Single edits to a minibinder against a Hymenobacteraceae thioesterase

The starting design is a 75-residue minibinder that lays its third strand alongside a strand of the target, a thioesterase from Hymenobacteraceae.

Target sequence: MKHQTTSPRPSVLESQTRIRFDHCDPFGHLNNSAFLNYFQNEREDQVEAAYGMDIHAFFRKTGRAWVVGQNQIVYLSPATVRELVTIQTAIIQITDTSMLVEHVMLDEKKEKLKAVLWTKFVYIDVRKNERAQHEPELMELFNEVAVKEEVPTVFEDRVRQLREKMKAAQLKTK

Starting binder sequence: SGEAERRRARVLSLLRERKPGFTIDAYLERDPAGYLGIVVEAESNDTGDEWGFDFYVDDHPDVNEIVNDVQEALR

In silico complex, binder last:
Amino acid sequence: MKHQTTSPRPSVLESQTRIRFDHCDPFGHLNNSAFLNYFQNEREDQVEAAYGMDIHAFFRKTGRAWVVGQNQIVYLSPATVRELVTIQTAIIQITDTSMLVEHVMLDEKKEKLKAVLWTKFVYIDVRKNERAQHEPELMELFNEVAVKEEVPTVFEDRVRQLREKMKAAQLKTK
Amino acid sequence: SGEAERRRARVLSLLRERKPGFTIDAYLERDPAGYLGIVVEAESNDTGDEWGFDFYVDDHPDVNEIVNDVQEALR
Repeated sequence: MKHQTTSPRPSVLESQTRIRFDHCDPFGHLNNSAFLNYFQNEREDQVEAAYGMDIHAFFRKTGRAWVVGQNQIVYLSPATVRELVTIQTAIIQITDTSMLVEHVMLDEKKEKLKAVLWTKFVYIDVRKNERAQHEPELMELFNEVAVKEEVPTVFEDRVRQLREKMKAAQLKTK
Repeated sequence: SGEAERRRARVLSLLRERKPGFTIDAYLERDPAGYLGIVVEAESNDTGDEWGFDFYVDDHPDVNEIVNDVQEALR
């Protein structure tokens, strides 16, 4: 008998984290080089919490991992020392050997866009140092949770779209 | 490595030629796991927005692929 209730797992994952003092420059702004680590750490925790996927346990079991092939990032406004920021992440494209994940950093109340990151992950058999194909179970998960709306394929166009959405939301709350 | 540095230099030269509206720099960076990447930084002269791109050498994009990807990402 199938489960009586299974809620669809969310496409957009969200968490909050506090900007640490030792990741900031002398003016109290998060170093550009540190944004990627905040994004990666939050995505990892989000995926485990929402999808039950512990990528470290998965690697130990299978020898397979997702390795960064490309990052694209824009820094739009500073994150400051001790600030609580909101990080949203989602899979926006999938292939049988890769996926594109969008990360967005916002202020605590989700009123100000701080940075946008696109990371292309490549699925690798680490022991063989070879590109691998996602197993059917992984593809089922990824197809279930990937964003269904069309996302612009050009990074700058997406960033503009996100800025416009933020502006529209601010006007509605005033 | 000399090959990676030559790729970095070609990427930078081509991007500066093709994207004059941006102030562009490129450098090599090794991540904590030891993977070597070409990092491209671009600042829009019009808006001051800062854009970053990382291309990991071991994932094998060639110079033209890197340049095309940055150009397409930035209009």

Binder residues E50, G52, D54 and Y56 form backbone hydrogen bonds with target Y75, I73, N71 and G69, respectively. Between them, binder W51 rests against target V74, F155, E156 and V159, while binder F53 and F55 lie on target Q72 and Q70. Polar contacts surround this pairing, including salt bridges from binder D49 and R75 to target R163 and E156.

All structures here, and all verdicts on whether an edit strengthens, weakens or maintains binding, are computed rather than measured. Each round makes an edit to the reference, the best binder so far, which at first is the starting design.

In round 1, D69V greatly reduces predicted binding. The aspartate, in the binder's second helix, hydrogen bonds to target Q70. Valine cannot make that bond and is poorly suited to helices; either may explain why the variant has no reliable placement on the target.

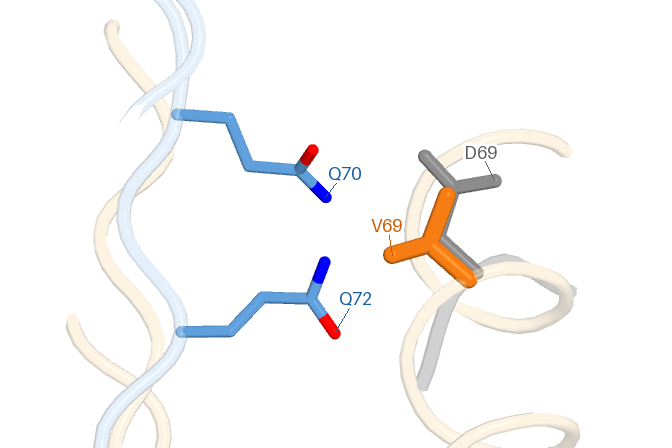
D69V laid onto the reference pose, with the old side chain in gray, the new one in orange, and target Q70 and Q72 in blue. Each close-up shows one of several predicted models, with close polar atoms joined by dashes; only those that persist from model to model count as bonds in the text.

Round 2 tries E50A, which scores below the reference. Alanine keeps the backbone bond to target Y75 but gives up the hydrogen bond to target N32. A new contact between binder Y56 and target G69 apparently does not make up for it.

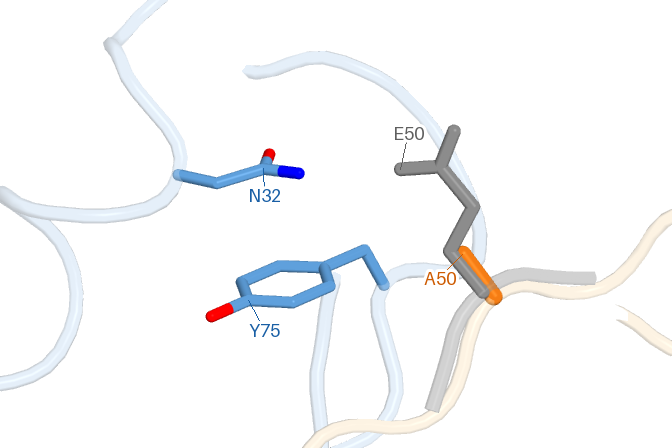
E50A beside target N32 and Y75.

With E72L in round 3, predicted binding is reduced. Both glutamate and leucine at this second-helix position only graze target V154, so the contacts do not explain the decline.

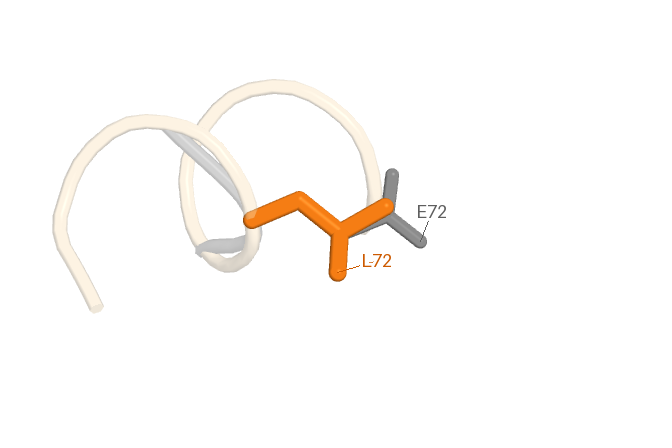
E72L, with no target residue near enough to be drawn.

D59T, in round 4, leaves predicted binding essentially unchanged, and the reference stands. The loop aspartate lies at the fringe of target G69, V122 and R131, and threonine brushes only G69. Such faint contacts probably contribute little in this design.

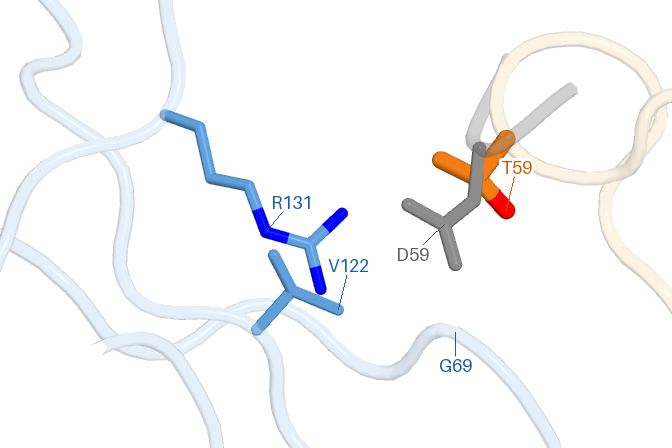
D59T with target G69, V122 and R131.

Round 5 introduces D49M and scores far below the reference. Methionine removes the third strand's salt bridge to target R163, and no dependable complex is predicted. The lost charge may contribute, but its effect cannot be separated from that of adding a long, flexible side chain.

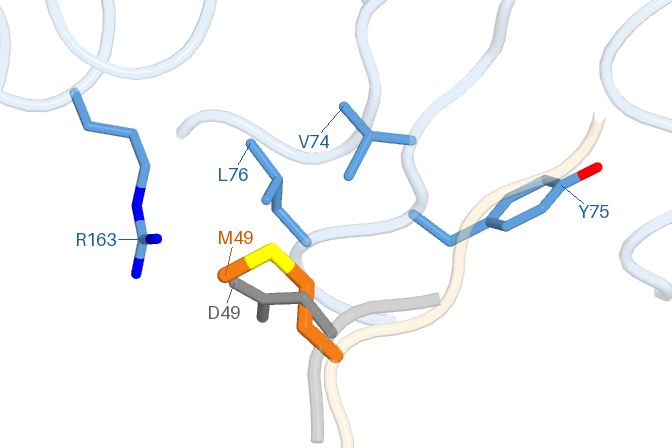
D49M near target V74, Y75, L76 and R163.

In round 6, D54N reduces predicted binding. The backbone bond to target N71 survives, but the additional hydrogen bond and the packing against that residue disappear. Asparagine swaps an acceptor oxygen for a donor amide nitrogen, which may be a poorer match for the target's own amide.

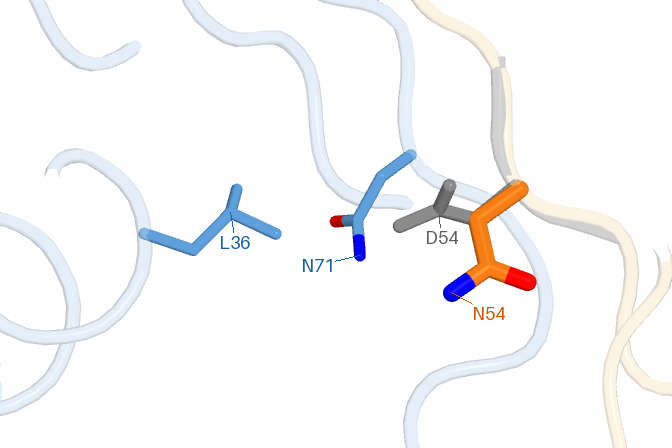
D54N with target L36 and N71.

D49Q follows in round 7, and predicted binding is sharply reduced. Glutamine is polar but cannot form the salt bridge to target R163, and the binder's position becomes uncertain. Like methionine, it is both neutral and longer than aspartate, so either charge or shape could be responsible.

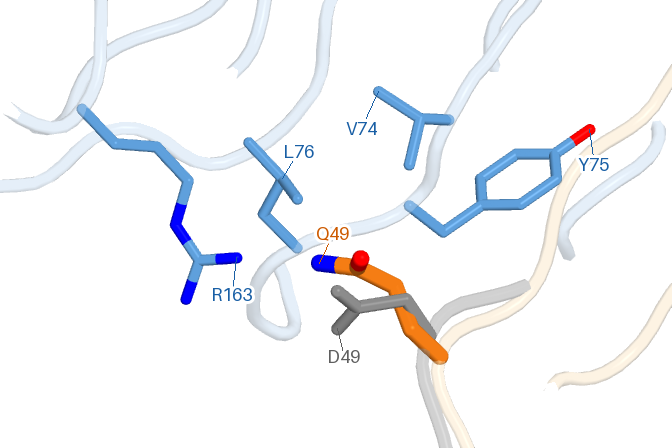
D49Q near target V74, Y75, L76 and R163.

Round 8 tests G52V, which scores far below the reference. The glycine pairs with the backbone of target I73 in the middle of the binder's third strand. With valine, no convincing binding mode emerges, suggesting that there is little room for a branched side chain.

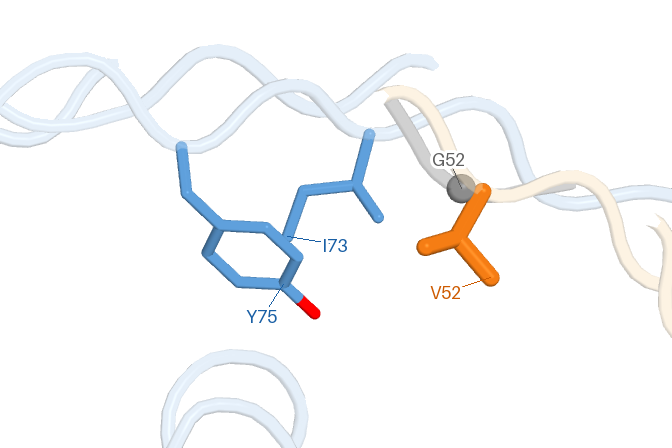
G52V beside target I73 and Y75.

L74H in round 9 scores about level with the reference and is not kept. Leucine, at the end of the second helix, hardly reaches target E156, whereas histidine settles against it. A closer contact does not necessarily make a better design.

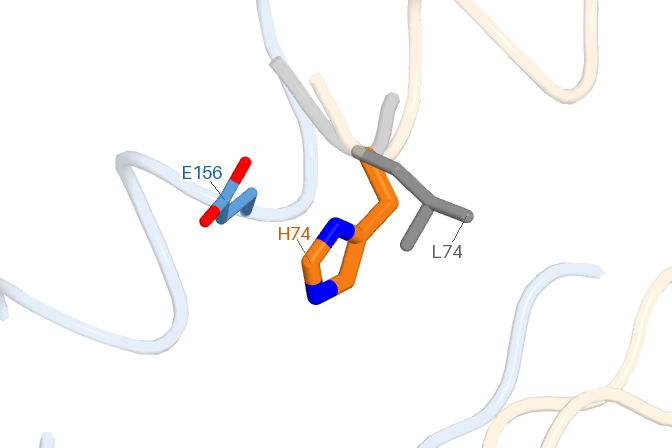
L74H next to target E156.

In round 10, F53T greatly reduces predicted binding. Phenylalanine offers a broad, flat surface to target Q72, and the threonine variant cannot be placed reliably. Threonine generally suits strands, so the missing ring is a likelier cause than a poor backbone preference.

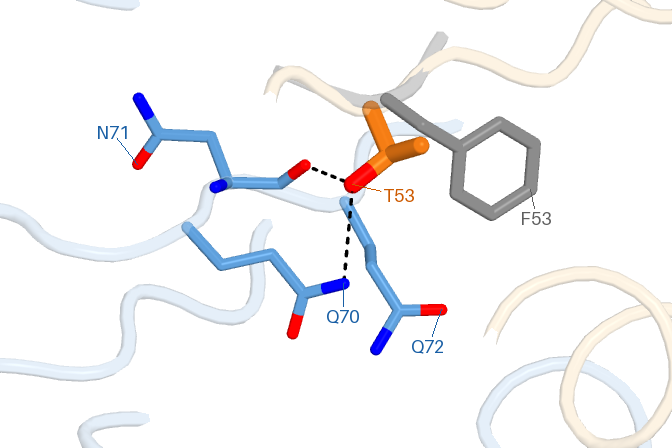
F53T with target Q70, N71 and Q72.

Round 11 brings D54P, which scores far below the reference. Proline has neither a backbone NH for strand pairing nor a polar side chain, so it probably disrupts both ways in which aspartate engages target N71. The resulting complex is too uncertain to interpret.

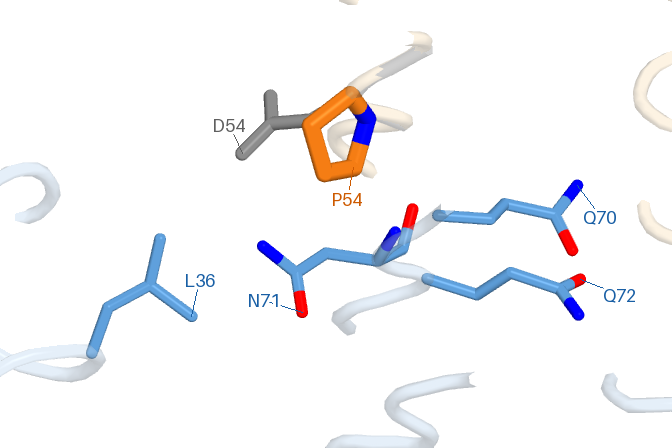
D54P laid onto the reference pose, with target L36, Q70, N71 and Q72.

With G52K in round 12, predicted binding is again heavily reduced. The well-defined pairing with target I73 gives way to an uncertain arrangement. Flexible, charged lysine fares as poorly as compact, nonpolar valine, which points to a need for glycine's small size or backbone freedom.

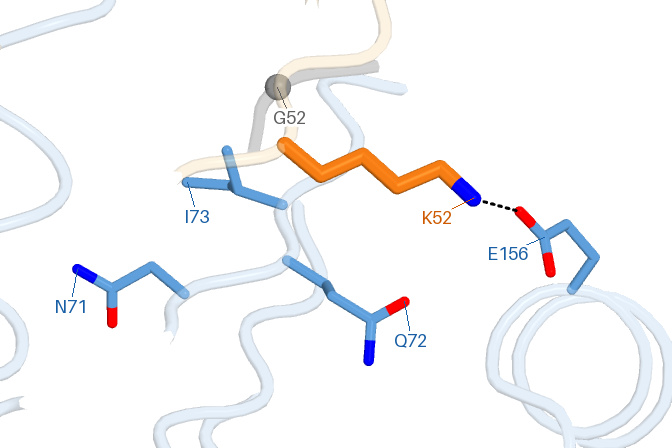
G52K among target N71, Q72, I73 and E156.

F55Y, in round 13, scores far below the reference. Phenylalanine lies against target Q70, and adding a single hydroxyl leaves the binder without a trustworthy fit. The ring tip may lack the space or the hydrogen-bonding partner that a hydroxyl needs.

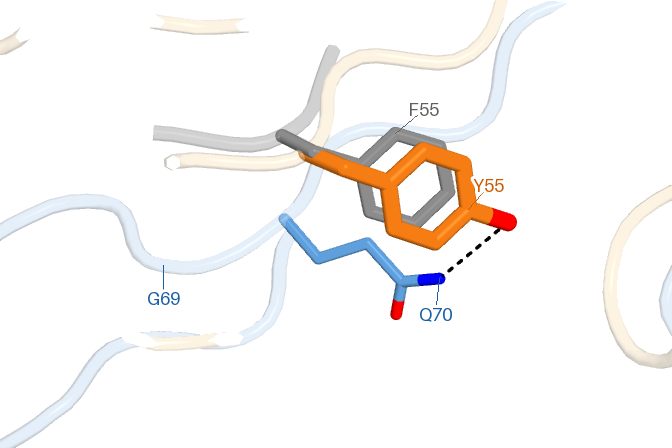
F55Y beside target G69 and Q70.

In round 14, Y56L greatly improves predicted binding and becomes the reference. Tyrosine leans on target V68; leucine instead sits against target G69 while preserving the backbone bond to it. Elsewhere, binder Y35 meets target V67 and binder D59 forms a salt bridge with target R131. Binder W51 loses touch with target V159, and binder A73 loses its backbone bond to target E156. The smaller side chain may let this end of the interface seat more closely, at some cost at the other end.

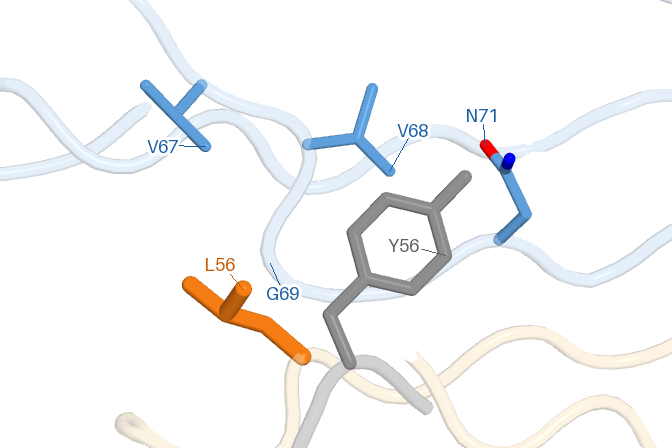
Y56L with target V67, V68, G69 and N71.

Round 15 adds W51I and scores far below the new reference. Tryptophan spans V74 in the target's strand and F155 in its helix, but isoleucine reaches only V74. Binder D54 also loses a hydrogen bond to target N71. The large ring appears to tie two parts of the site together and may steady the paired strand.

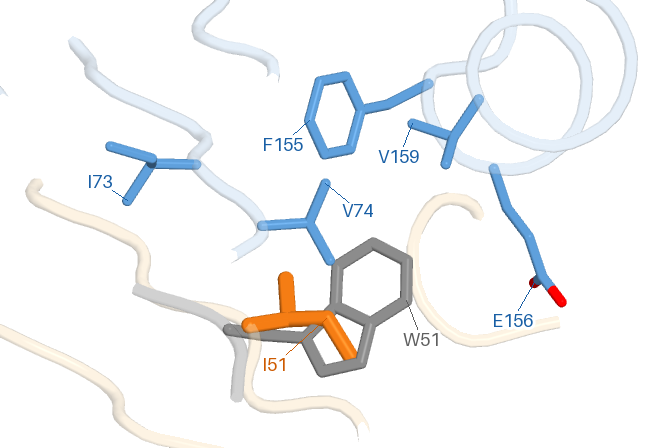
W51I with target I73, V74, F155, E156 and V159.

D49I, in round 16, improves predicted binding and is carried forward with Y56L. The salt bridge to target R163 is exchanged for nonpolar contact with target L76, so a charge here is not essential in this design. Isoleucine branches near the backbone and favors strands, which may distinguish it from methionine and glutamine. Those two were tried before Y56L, however, so the surrounding design could also account for the difference.

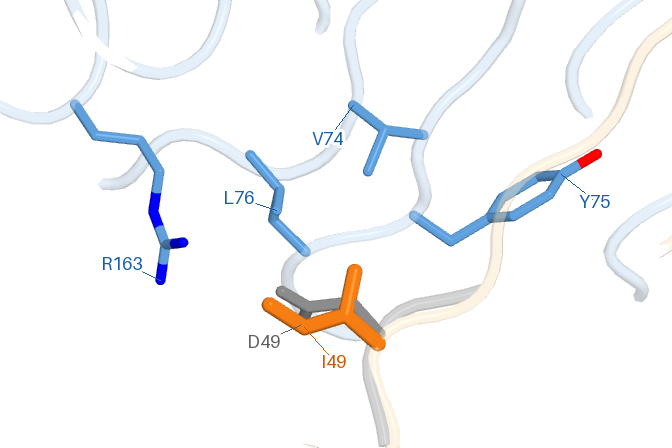
D49I near target V74, Y75, L76 and R163.

With F53S in round 17, predicted binding is greatly reduced. Serine still touches target Q72 and adds hydrogen bonds to target Q70 and the backbone of target N71. Meanwhile, binder D69 loses its bond to target Q70, and binder W51 loses contact with target E156. Together with F53T, this suggests that small polar side chains cannot stand in for the ring, even when they find partners.

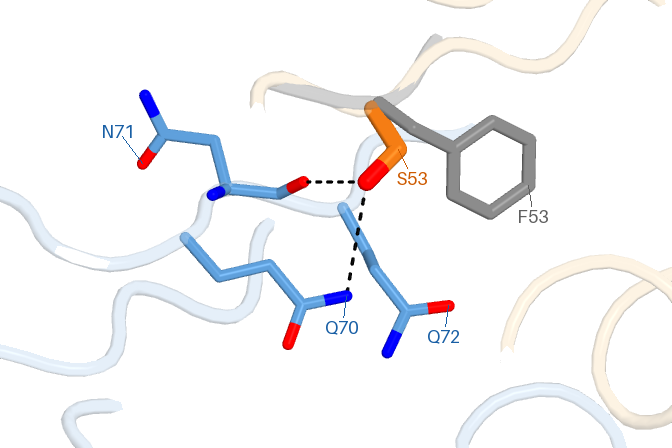
F53S with target Q70, N71 and Q72.

Round 18 makes the edit G37Y, which scores above the reference and is kept. Glycine at this second-strand position has no consistent contact with the target. Tyrosine reaches target V68, resting against it and hydrogen bonding to its backbone. The gain probably comes from extending the interface to a residue that binder Y56 covered in the starting design.

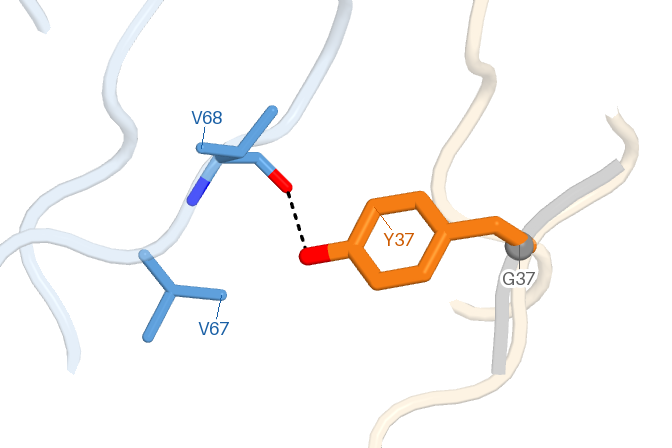
G37Y beside target V67 and V68.

The best design of the series is G37Y/D49I/Y56L, which scores far above the start and has a confidently predicted interface.

Final binder sequence: SGEAERRRARVLSLLRERKPGFTIDAYLERDPAGYLYIVVEAESNDTGIEWGFDFLVDDHPDVNEIVNDVQEALR

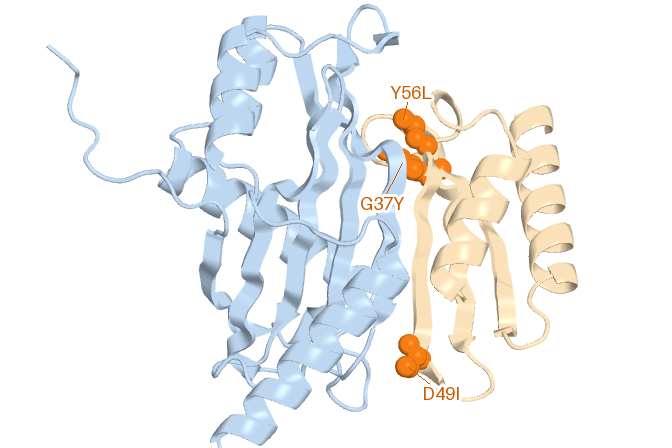
The whole final complex, with the target in pale blue, the binder in pale orange, and the side chains of G37Y/D49I/Y56L as orange spheres.

For this target, the predictions favor a binder strand that pairs with the backbone of target G69, N71, I73 and Y75. Along that binder strand, they favor a large aromatic at W51 to span target V74 and F155, glycine at 52, and phenylalanines at 53 and 55 against target Q72 and Q70. Acidic side chains at binder E50, D54 and D69 supply hydrogen bonds to target N32, N71 and Q70, respectively.

At the ends of the interface, predicted binding benefits from binder L56 against target G69 and, with that leucine present, from binder I49 against target L76 and binder Y37 against target V68. The binder edits to avoid are added bulk at 52, proline at 54, smaller residues at 51 or 53, a ring hydroxyl at 55, and removal of the acids at 50, 54 or 69. Methionine or glutamine at 49 and leucine at 72 are also disfavored, at least in the starting design.